The target is the Transcription regulator PadR N-terminal domain-containing protein from Eubacteriales.

Target sequence: MRAQNNFKKGAVEMLLLHLLKEKGDCYGYQMSQLIKNISAGYLIIPEGSMYPALYKLIEKGYITDYKKQVGKRMVRVYYHIEAAGEERLSGLIQEYYETNKKIEKILEFDFCNENAEDEEKEYE

Starting minibinder sequence: GEMSPEEILRKIIEIAKKIAEKIESGEKKPSKETEEALREIGRLLEEYNKRFGGISEELLDVAKELAKDFNKKAIEFFIKRLEEALKALQ

Modelled complex:
Amino acid sequence: MRAQNNFKKGAVEMLLLHLLKEKGDCYGYQMSQLIKNISAGYLIIPEGSMYPALYKLIEKGYITDYKKQVGKRMVRVYYHIEAAGEERLSGLIQEYYETNKKIEKILEFDFCNENAEDEEKEYE
Amino acid sequence: GEMSPEEILRKIIEIAKKIAEKIESGEKKPSKETEEALREIGRLLEEYNKRFGGISEELLDVAKELAKDFNKKAIEFFIKRLEEALKALQ
């Protein structure tokens, strides 16, 4: 098993939008730490994946950014979810749960009339 | 010589675009040449911020991560943000 977790495509977008909706405006490091901490370290978004994902959300009009000065002339970039982003989030959450329900149906499908255990080359 | 803020940003963008070209051509891990280019980007960003300020925490974070997580999307994000900063100077 890998040391770092791989996300399904689309899950990063969903989680970032979710944080911005429920927590309010966040900066990038804050979002990465929230995801890591809430998932007890299981889900980690590398910064090299997170910032391009945030930028793509800006390009699509789902979020905006703004800057605040912090300390020694450093600037912190905050992100804000827009109405279009909230609509996108709702769709992503719905798709996520529907997809998982369909996957569960496949995983739990009863093949009881198949006595091919000895023949099956297995999915291990 | 002492470079203007515009000149520093243009130099960083030039270096970053060359790195992006190497990734496009198949470089999967940074060569020694690419590692030195990334260090030069870091030095130029630090010089810019020390003299003029206004570089974001996220730009500095991405610059540090480029050597560790060598990927096309991160370098493209970096370039786009720098181009925004350059446009704001003009």

Every structure and every effect on binding described here is computed, not measured.

## Mutant 1: E58P+R81K

Problem: Would you expect E58P+R81K to loosen the hold of the starting binder, our first reference?

Solution: Yes, the predicted hold is far looser. In the reference, binder E58 on helix 3 rests against target Y51 and V77, while binder R81 on helix 4 touches target Y55 and forms a salt bridge with target D65. Both hydrogen-bond to target Y79. The mutant has no reliable bound position. Proline may disturb the helix, and lysine offers fewer hydrogen bonds than arginine, but their effects cannot be separated.

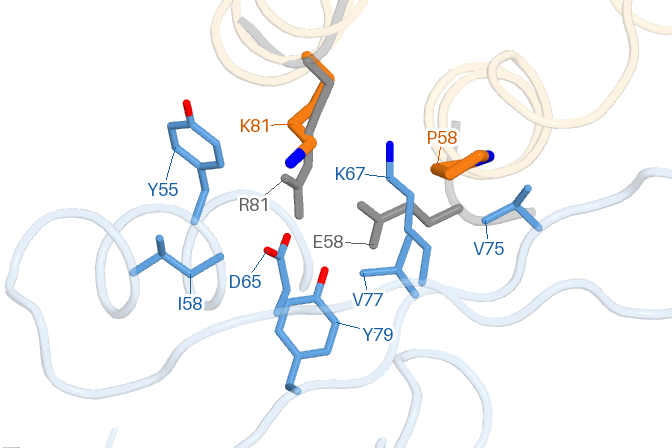
Binder edits E58P+R81K overlaid on the reference pose near target Y55, D65, V77 and Y79, with old side chains gray, new ones orange and target residues blue. In every panel, a dashed line is a polar contact in that particular model; only those that persist from model to model count as bonds in the text.

## Mutant 2: E65W

Problem: What's the verdict on E65W?

Solution: Unfavorable, with much weaker predicted binding. Binder E65, on helix 3, lies against target E47, putting two negative charges together. Tryptophan removes that repulsion, yet no convincing complex emerges. Its double ring may be too bulky for this spot.

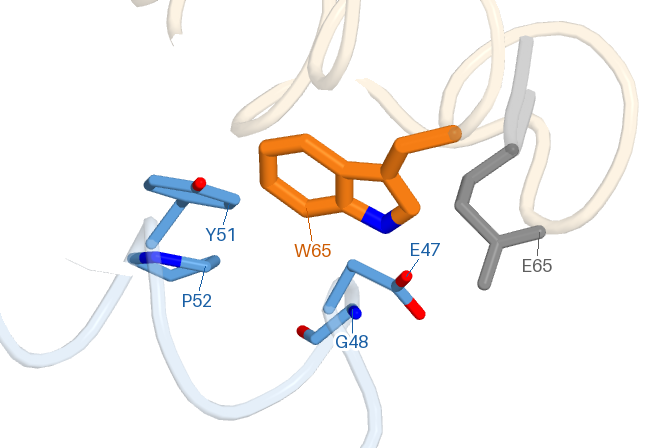
Binder edit E65W beside target E47, G48, Y51 and P52.

## Mutant 3: R81M

Problem: Can you say whether R81M hurts or helps binding?

Solution: It hurts badly in the prediction, leaving the binder's placement uncertain. Methionine is long and flexible like arginine, but cannot reproduce the salt bridge to target D65 or donate a hydrogen bond to target Y79. This suggests that arginine's charged tip matters.

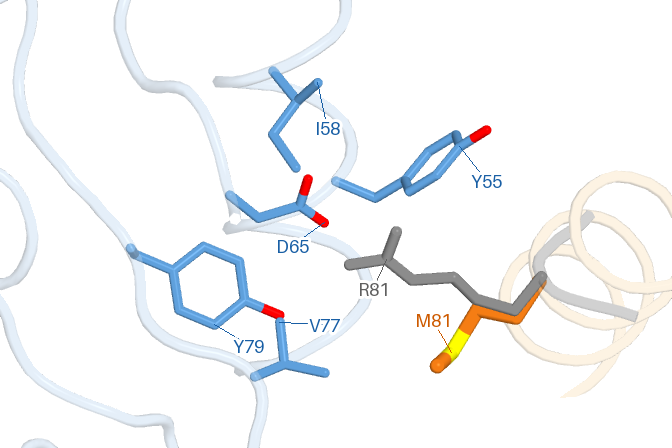
Binder edit R81M overlaid on the reference pose near target Y55, D65 and Y79.

## Mutant 4: F52Q+R81I

Problem: Is F52Q+R81I harmful or helpful to the complex?

Solution: Very harmful, as modelled. Binder F52, on helix 2, only grazes target R73 in the reference, whereas binder R81 makes polar contacts that isoleucine cannot. Losing arginine is the likelier cause, though the edits come together and the mutant's own contacts are unresolved.

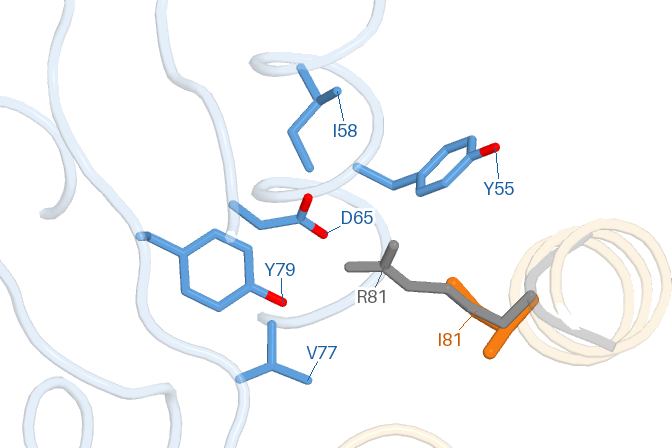
Binder edit R81I overlaid on the reference pose near target Y55, D65 and Y79.

## Mutant 5: F77Y

Problem: Does F77Y undermine what the reference already does well?

Solution: Yes, it severely undermines predicted binding. Binder F77, on helix 4, nestles among target Y51, P52 and Y55. Tyrosine adds just a hydroxyl, yet the binder no longer docks convincingly. This largely nonpolar patch may lack the room or the hydrogen-bond partner that a hydroxyl needs.

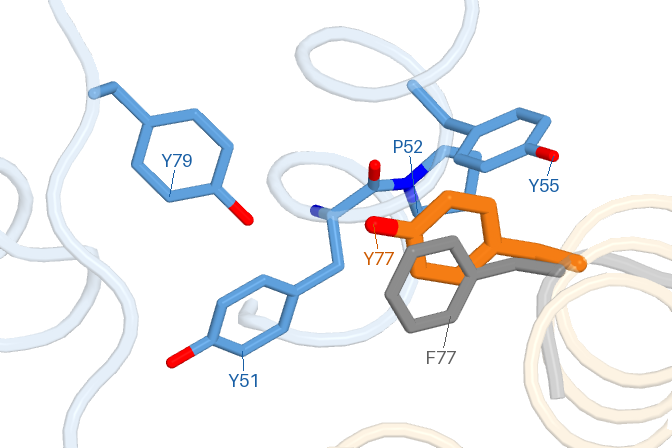
Binder edit F77Y overlaid on the reference pose near target Y51, P52, Y55 and Y79.

## Mutant 6: E58L+L60V

Problem: What happens to binding in the E58L+L60V mutant?

Solution: It is predicted to fall sharply, with no dependable bound arrangement. Both edits are on helix 3. Leucine cannot make binder E58's hydrogen bond to target Y79, and valine shortens the side chain with which binder L60 reaches target M74. Either could contribute.

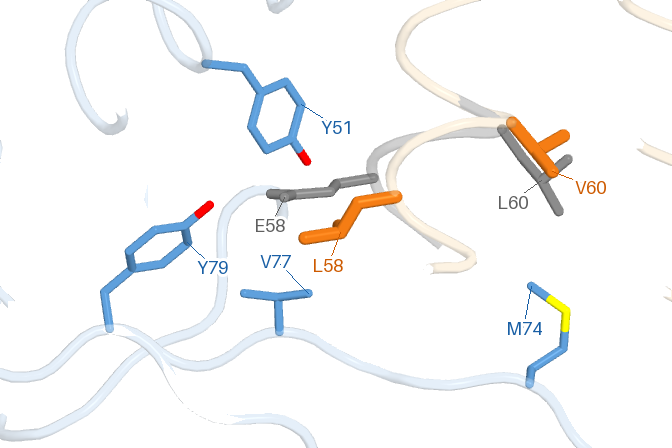
Binder edits E58L+L60V overlaid on the reference pose near target Y51, M74, V77 and Y79.

## Mutant 7: R81W

Problem: Would you expect R81W to loosen the binder's hold?

Solution: Yes, the computed hold loosens greatly, and the binder cannot be placed with confidence. Tryptophan might seem a good neighbor for target Y55 and Y79, but it has no charge to offer target D65. Aromatic surface apparently cannot replace arginine's polar contacts.

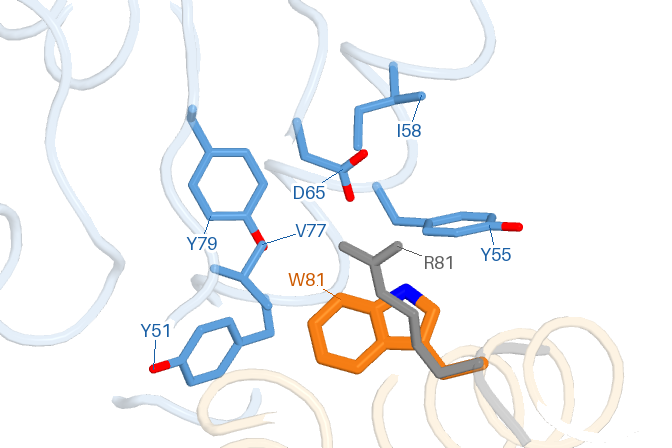
Binder edit R81W overlaid on the reference pose near target Y51, Y55, D65 and Y79.

## Mutant 8: K73D

Problem: What's the verdict on K73D?

Solution: Favorable: predicted binding improves greatly. Binder K73, on helix 4, leans on target P52. Aspartate keeps that contact and adds a salt bridge to target K56, so reversing the charge plausibly turns repulsion into attraction. Elsewhere, binder E65 no longer sits close to the like-charged target E47. This mutant becomes the reference.

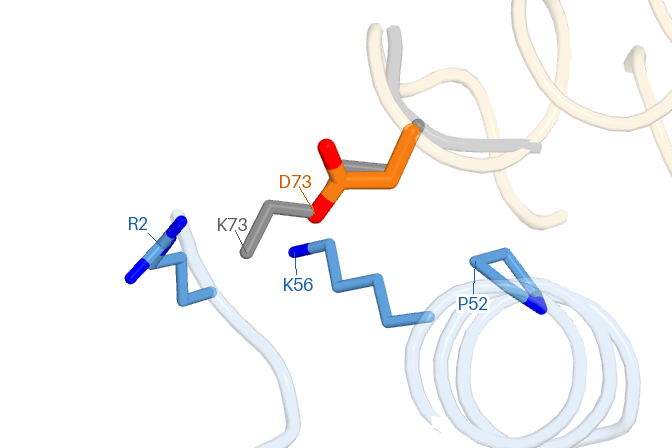
Binder edit K73D beside target R2, P52 and K56.

## Mutant 9: M3E+E65S

Problem: Does M3E+E65S hurt or help binding?

Solution: It helps, according to the prediction. Binder position 3, in a loop, makes no lasting target contact with either side chain. Binder E65 has none in the reference either, while S65 brushes target E47 and G48. Binder I55 also gains a backbone hydrogen bond with target V75. A small, neutral serine probably suits the acidic neighbor better, though neither edit is tested alone. Both join the reference.

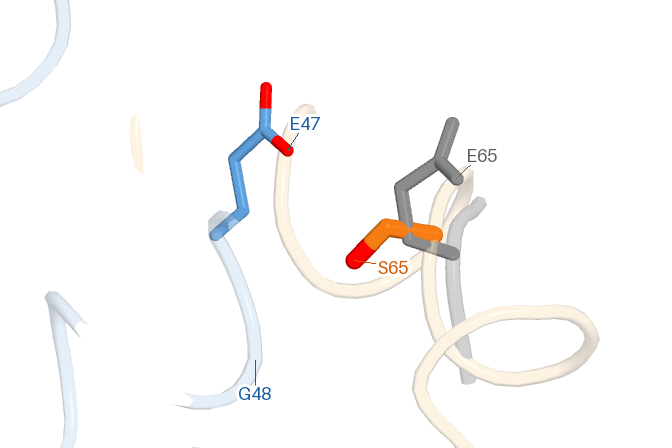
Binder edit E65S beside target E47 and G48.

## Mutant 10: E58Y+R81K

Problem: Is E58Y+R81K harmful or helpful to the complex?

Solution: Strongly harmful in the prediction, which yields no trustworthy complex. Both binder residues that hydrogen-bond to target Y79 change at once. Tyrosine is bulkier than glutamate and uncharged, while lysine keeps arginine's charge but lacks its broad, flat tip. Either may spoil the geometry.

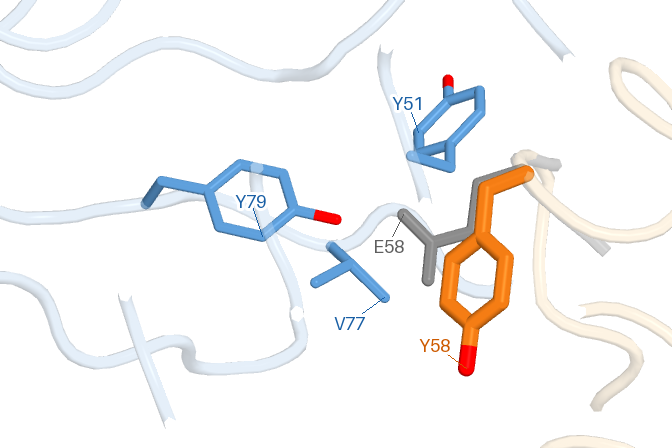
Binder edit E58Y beside target Y51, V77 and Y79.

## Mutant 11: S65K

Problem: Does S65K undermine what the reference does well?

Solution: Yes, modelled binding is far weaker. Where binder S65 lightly touches target E47 and G48, lysine presses against E47 and forms a salt bridge with it. However, the backbone hydrogen bond between binder I55 and target V75 disappears. A long side chain here may disturb the wider fit, costing more than the charge pair returns.

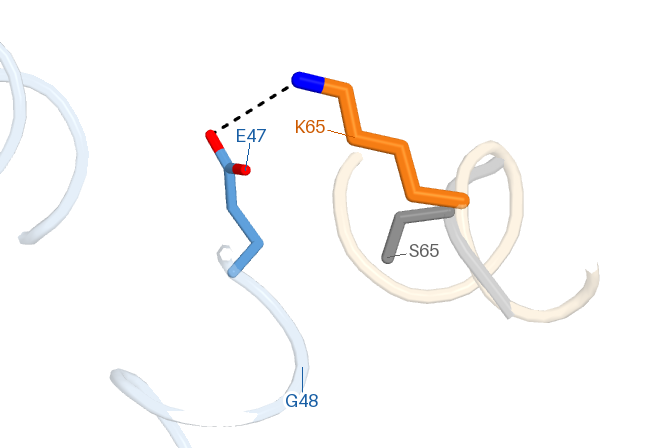
Binder edit S65K beside target E47 and G48.

## Mutant 12: F52V+D73G

Problem: What happens to binding with F52V+D73G?

Solution: It is expected to go down. Binder V52 skims target R73 just as phenylalanine does. Binder G73, however, loses aspartate's salt bridge to target K56 and most of its contact with target P52, and binder S56 comes away from target V75. Glycine, which also tends to destabilize helices, is the likelier culprit, though it is not isolated here.

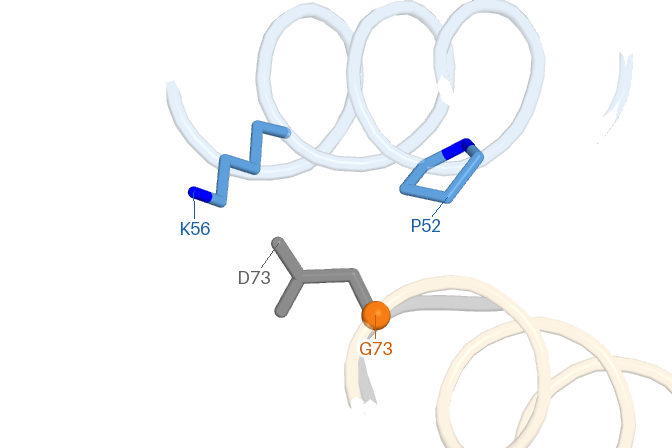
Binder edit D73G beside target P52 and K56.

## Mutant 13: I55L

Problem: Would you expect I55L to loosen the binder's hold?

Solution: No, the predicted hold is about the same. This binder loop residue hydrogen-bonds to target V75 backbone to backbone, and leucine preserves that bond. A swap between similar side chains presumably matters little when the main chain makes the contact. The reference keeps I55.

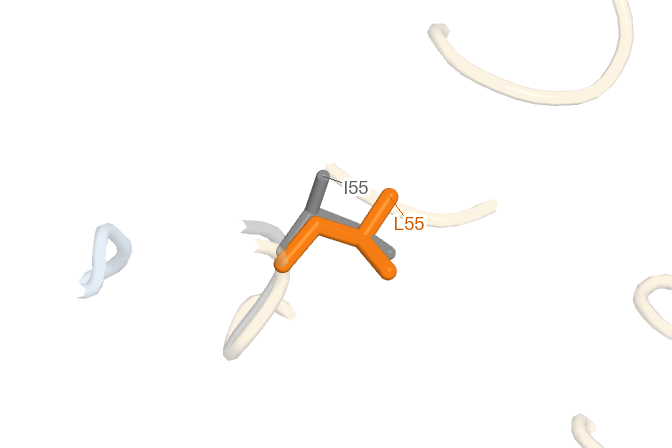
Binder edit I55L, with no target residue near enough to be drawn.

## Mutant 14: A74F

Problem: What's the verdict on A74F?

Solution: Favorable: computed binding improves. Binder A74, on helix 4, touches only target G48, whereas phenylalanine spreads across target E47, G48, Y51 and P52. Hydrogen bonds appear nearby, from binder S65 to target E47, and from binder D69 and N71 to the backbone of target E47 and G48, respectively.

There are costs: binder K50 and I55 lose their backbone hydrogen bonds to target R73 and V75, and binder D73 loses its salt bridge to target K56. The broader packing and new bonds appear to outweigh them, and A74F joins the reference.

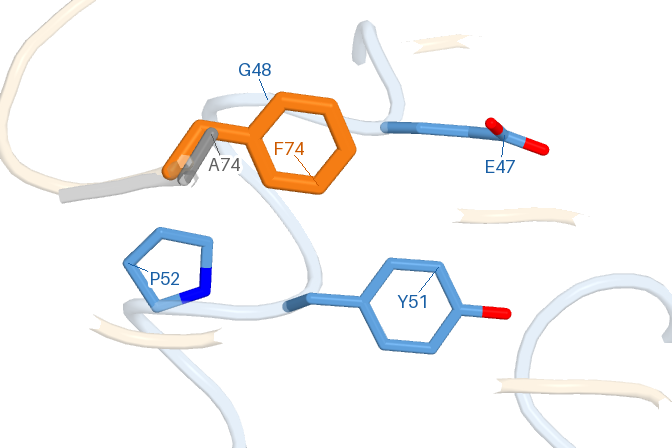
Binder edit A74F beside target E47, G48, Y51 and P52.

## Mutant 15: R81F

Problem: Would you say R81F hurts or helps binding?

Solution: It hurts predicted binding severely. Arginine's links to target D65 and Y79 give way to a glancing contact with target V77. Binder S65, N71 and E84 also lose their hydrogen bonds to target E47, G48 and Y55, respectively. New bonds from the backbone of binder N49 and K50 to target R73 apparently cannot compensate.

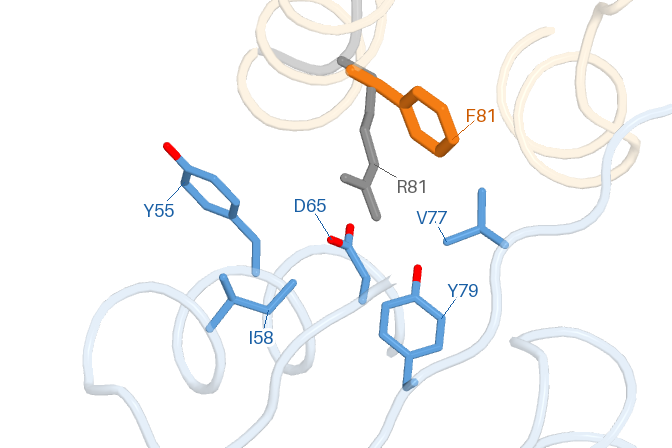
Binder edit R81F beside target Y55, D65, V77 and Y79.

## Mutant 16: F77M+E84V

Problem: Is F77M+E84V harmful or helpful to the complex?

Solution: Very harmful, as computed. In the reference, binder F77 lies against target Y51 and Y55. Methionine touches both and target P52 as well, though a flexible chain may fit less snugly than a ring. Farther along helix 4, valine gives up binder E84's hydrogen bond to target Y55 and finds no stable contact. Either edit, or both, could be responsible.

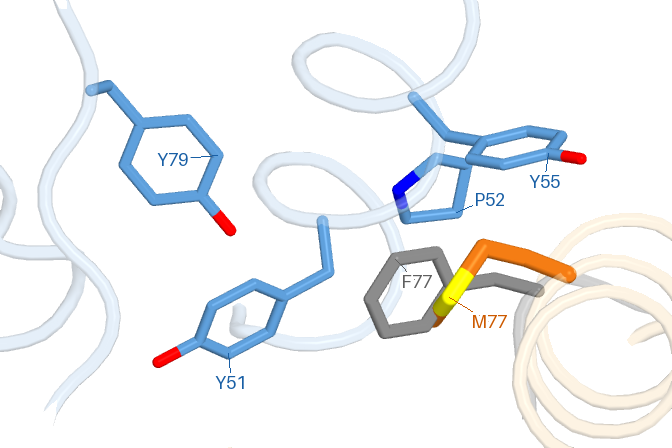
Binder edit F77M beside target Y51, P52, Y55 and Y79.

## Mutant 17: E58L

Problem: Does E58L alone undermine what the reference does well?

Solution: Yes, predicted binding suffers greatly. Glutamate's hydrogen bond to target Y79 is gone and the binder shifts. Leucine settles among target Y51, L54, Y55, I58 and Y79, with a backbone hydrogen bond to target D65. Meanwhile, binder S56 leaves target V75, and binder E57 loses its contact with target M74 and its backbone bond with target V75. The extra nonpolar contact seems to come at the expense of the grip on the target's strand.

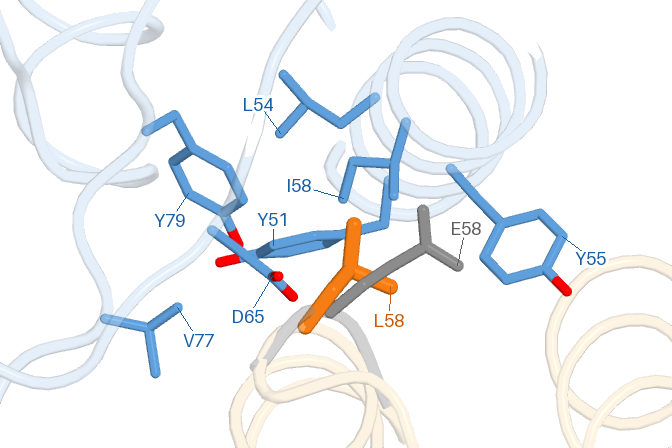
Binder edit E58L near target Y51, L54, Y55, I58, D65 and Y79, with the reference binder overlaid on the new pose.

## Mutant 18: R81V

Problem: What happens to binding in the R81V mutant?

Solution: It is predicted to drop steeply, with no clear docking position. Valine is short, nonpolar and less suited to helices, and cannot supply arginine's bonds to target D65 and Y79. As with the other nonpolar replacements, losing those bonds is the simplest explanation.

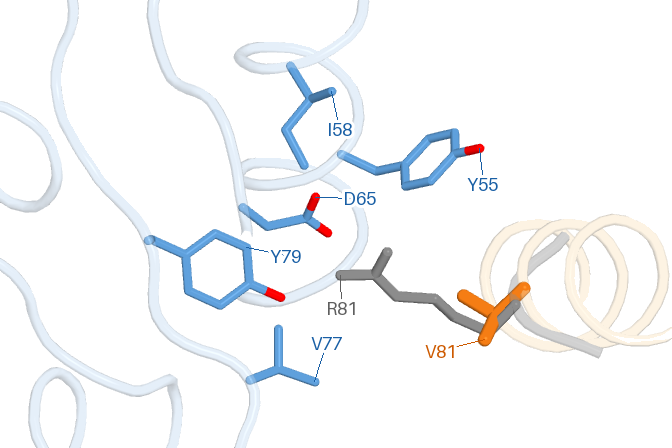
Binder edit R81V overlaid on the reference pose near target Y55, D65 and Y79.

## What the target wants

The best design overall is mutant 14, carrying M3E+E65S+K73D+A74F. Its predicted binding is far better than the starting binder's, and its interface is modelled with confidence.

Final sequence: GEESPEEILRKIIEIAKKIAEKIESGEKKPSKETEEALREIGRLLEEYNKRFGGISEELLDVAKSLAKDFNKDFIEFFIKRLEEALKALQ

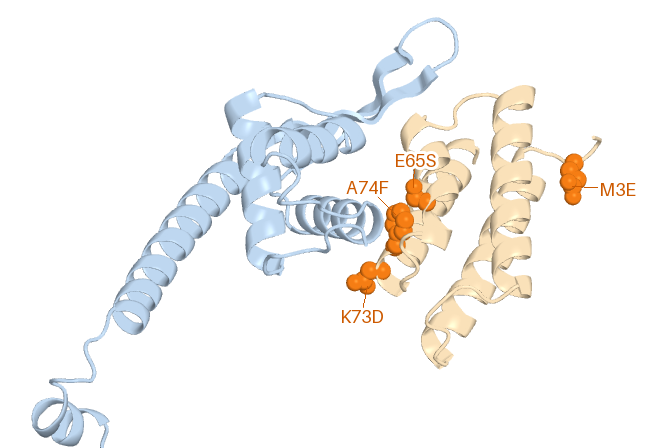
The whole final complex, with the target pale blue, the binder pale orange and the side chains changed by M3E+E65S+K73D+A74F as orange spheres.

The predictions favor a polar anchor made of binder E58 and R81. Both hydrogen-bond to target Y79, and the arginine also pairs with target D65. Every mutant that alters either position fares far worse, although lysine at 81 is only tested alongside an edit at 58. Next to this anchor, binder S56 and E57 hold the target's strand from M74 to R76 through packing, a backbone hydrogen bond and a salt bridge.

Against the target helix bearing G48, Y51, P52 and Y55, the predictions favor phenylalanine at binder positions 74 and 77, supported by binder V62. At the edge, binder K80 pairs with target E59, and binder E84 hydrogen-bonds to target Y55. Aspartate is preferred to lysine at binder position 73, although its salt bridge to target K56 is absent from the final model. At binder position 65, a small polar serine appears to suit target E47.

The predictions argue against nonpolar replacements at binder positions 58 and 81, tyrosine at 77, and long or bulky side chains at 65, even one with a complementary charge. They favor a new contact only when it is worth more than what it displaces elsewhere in the interface.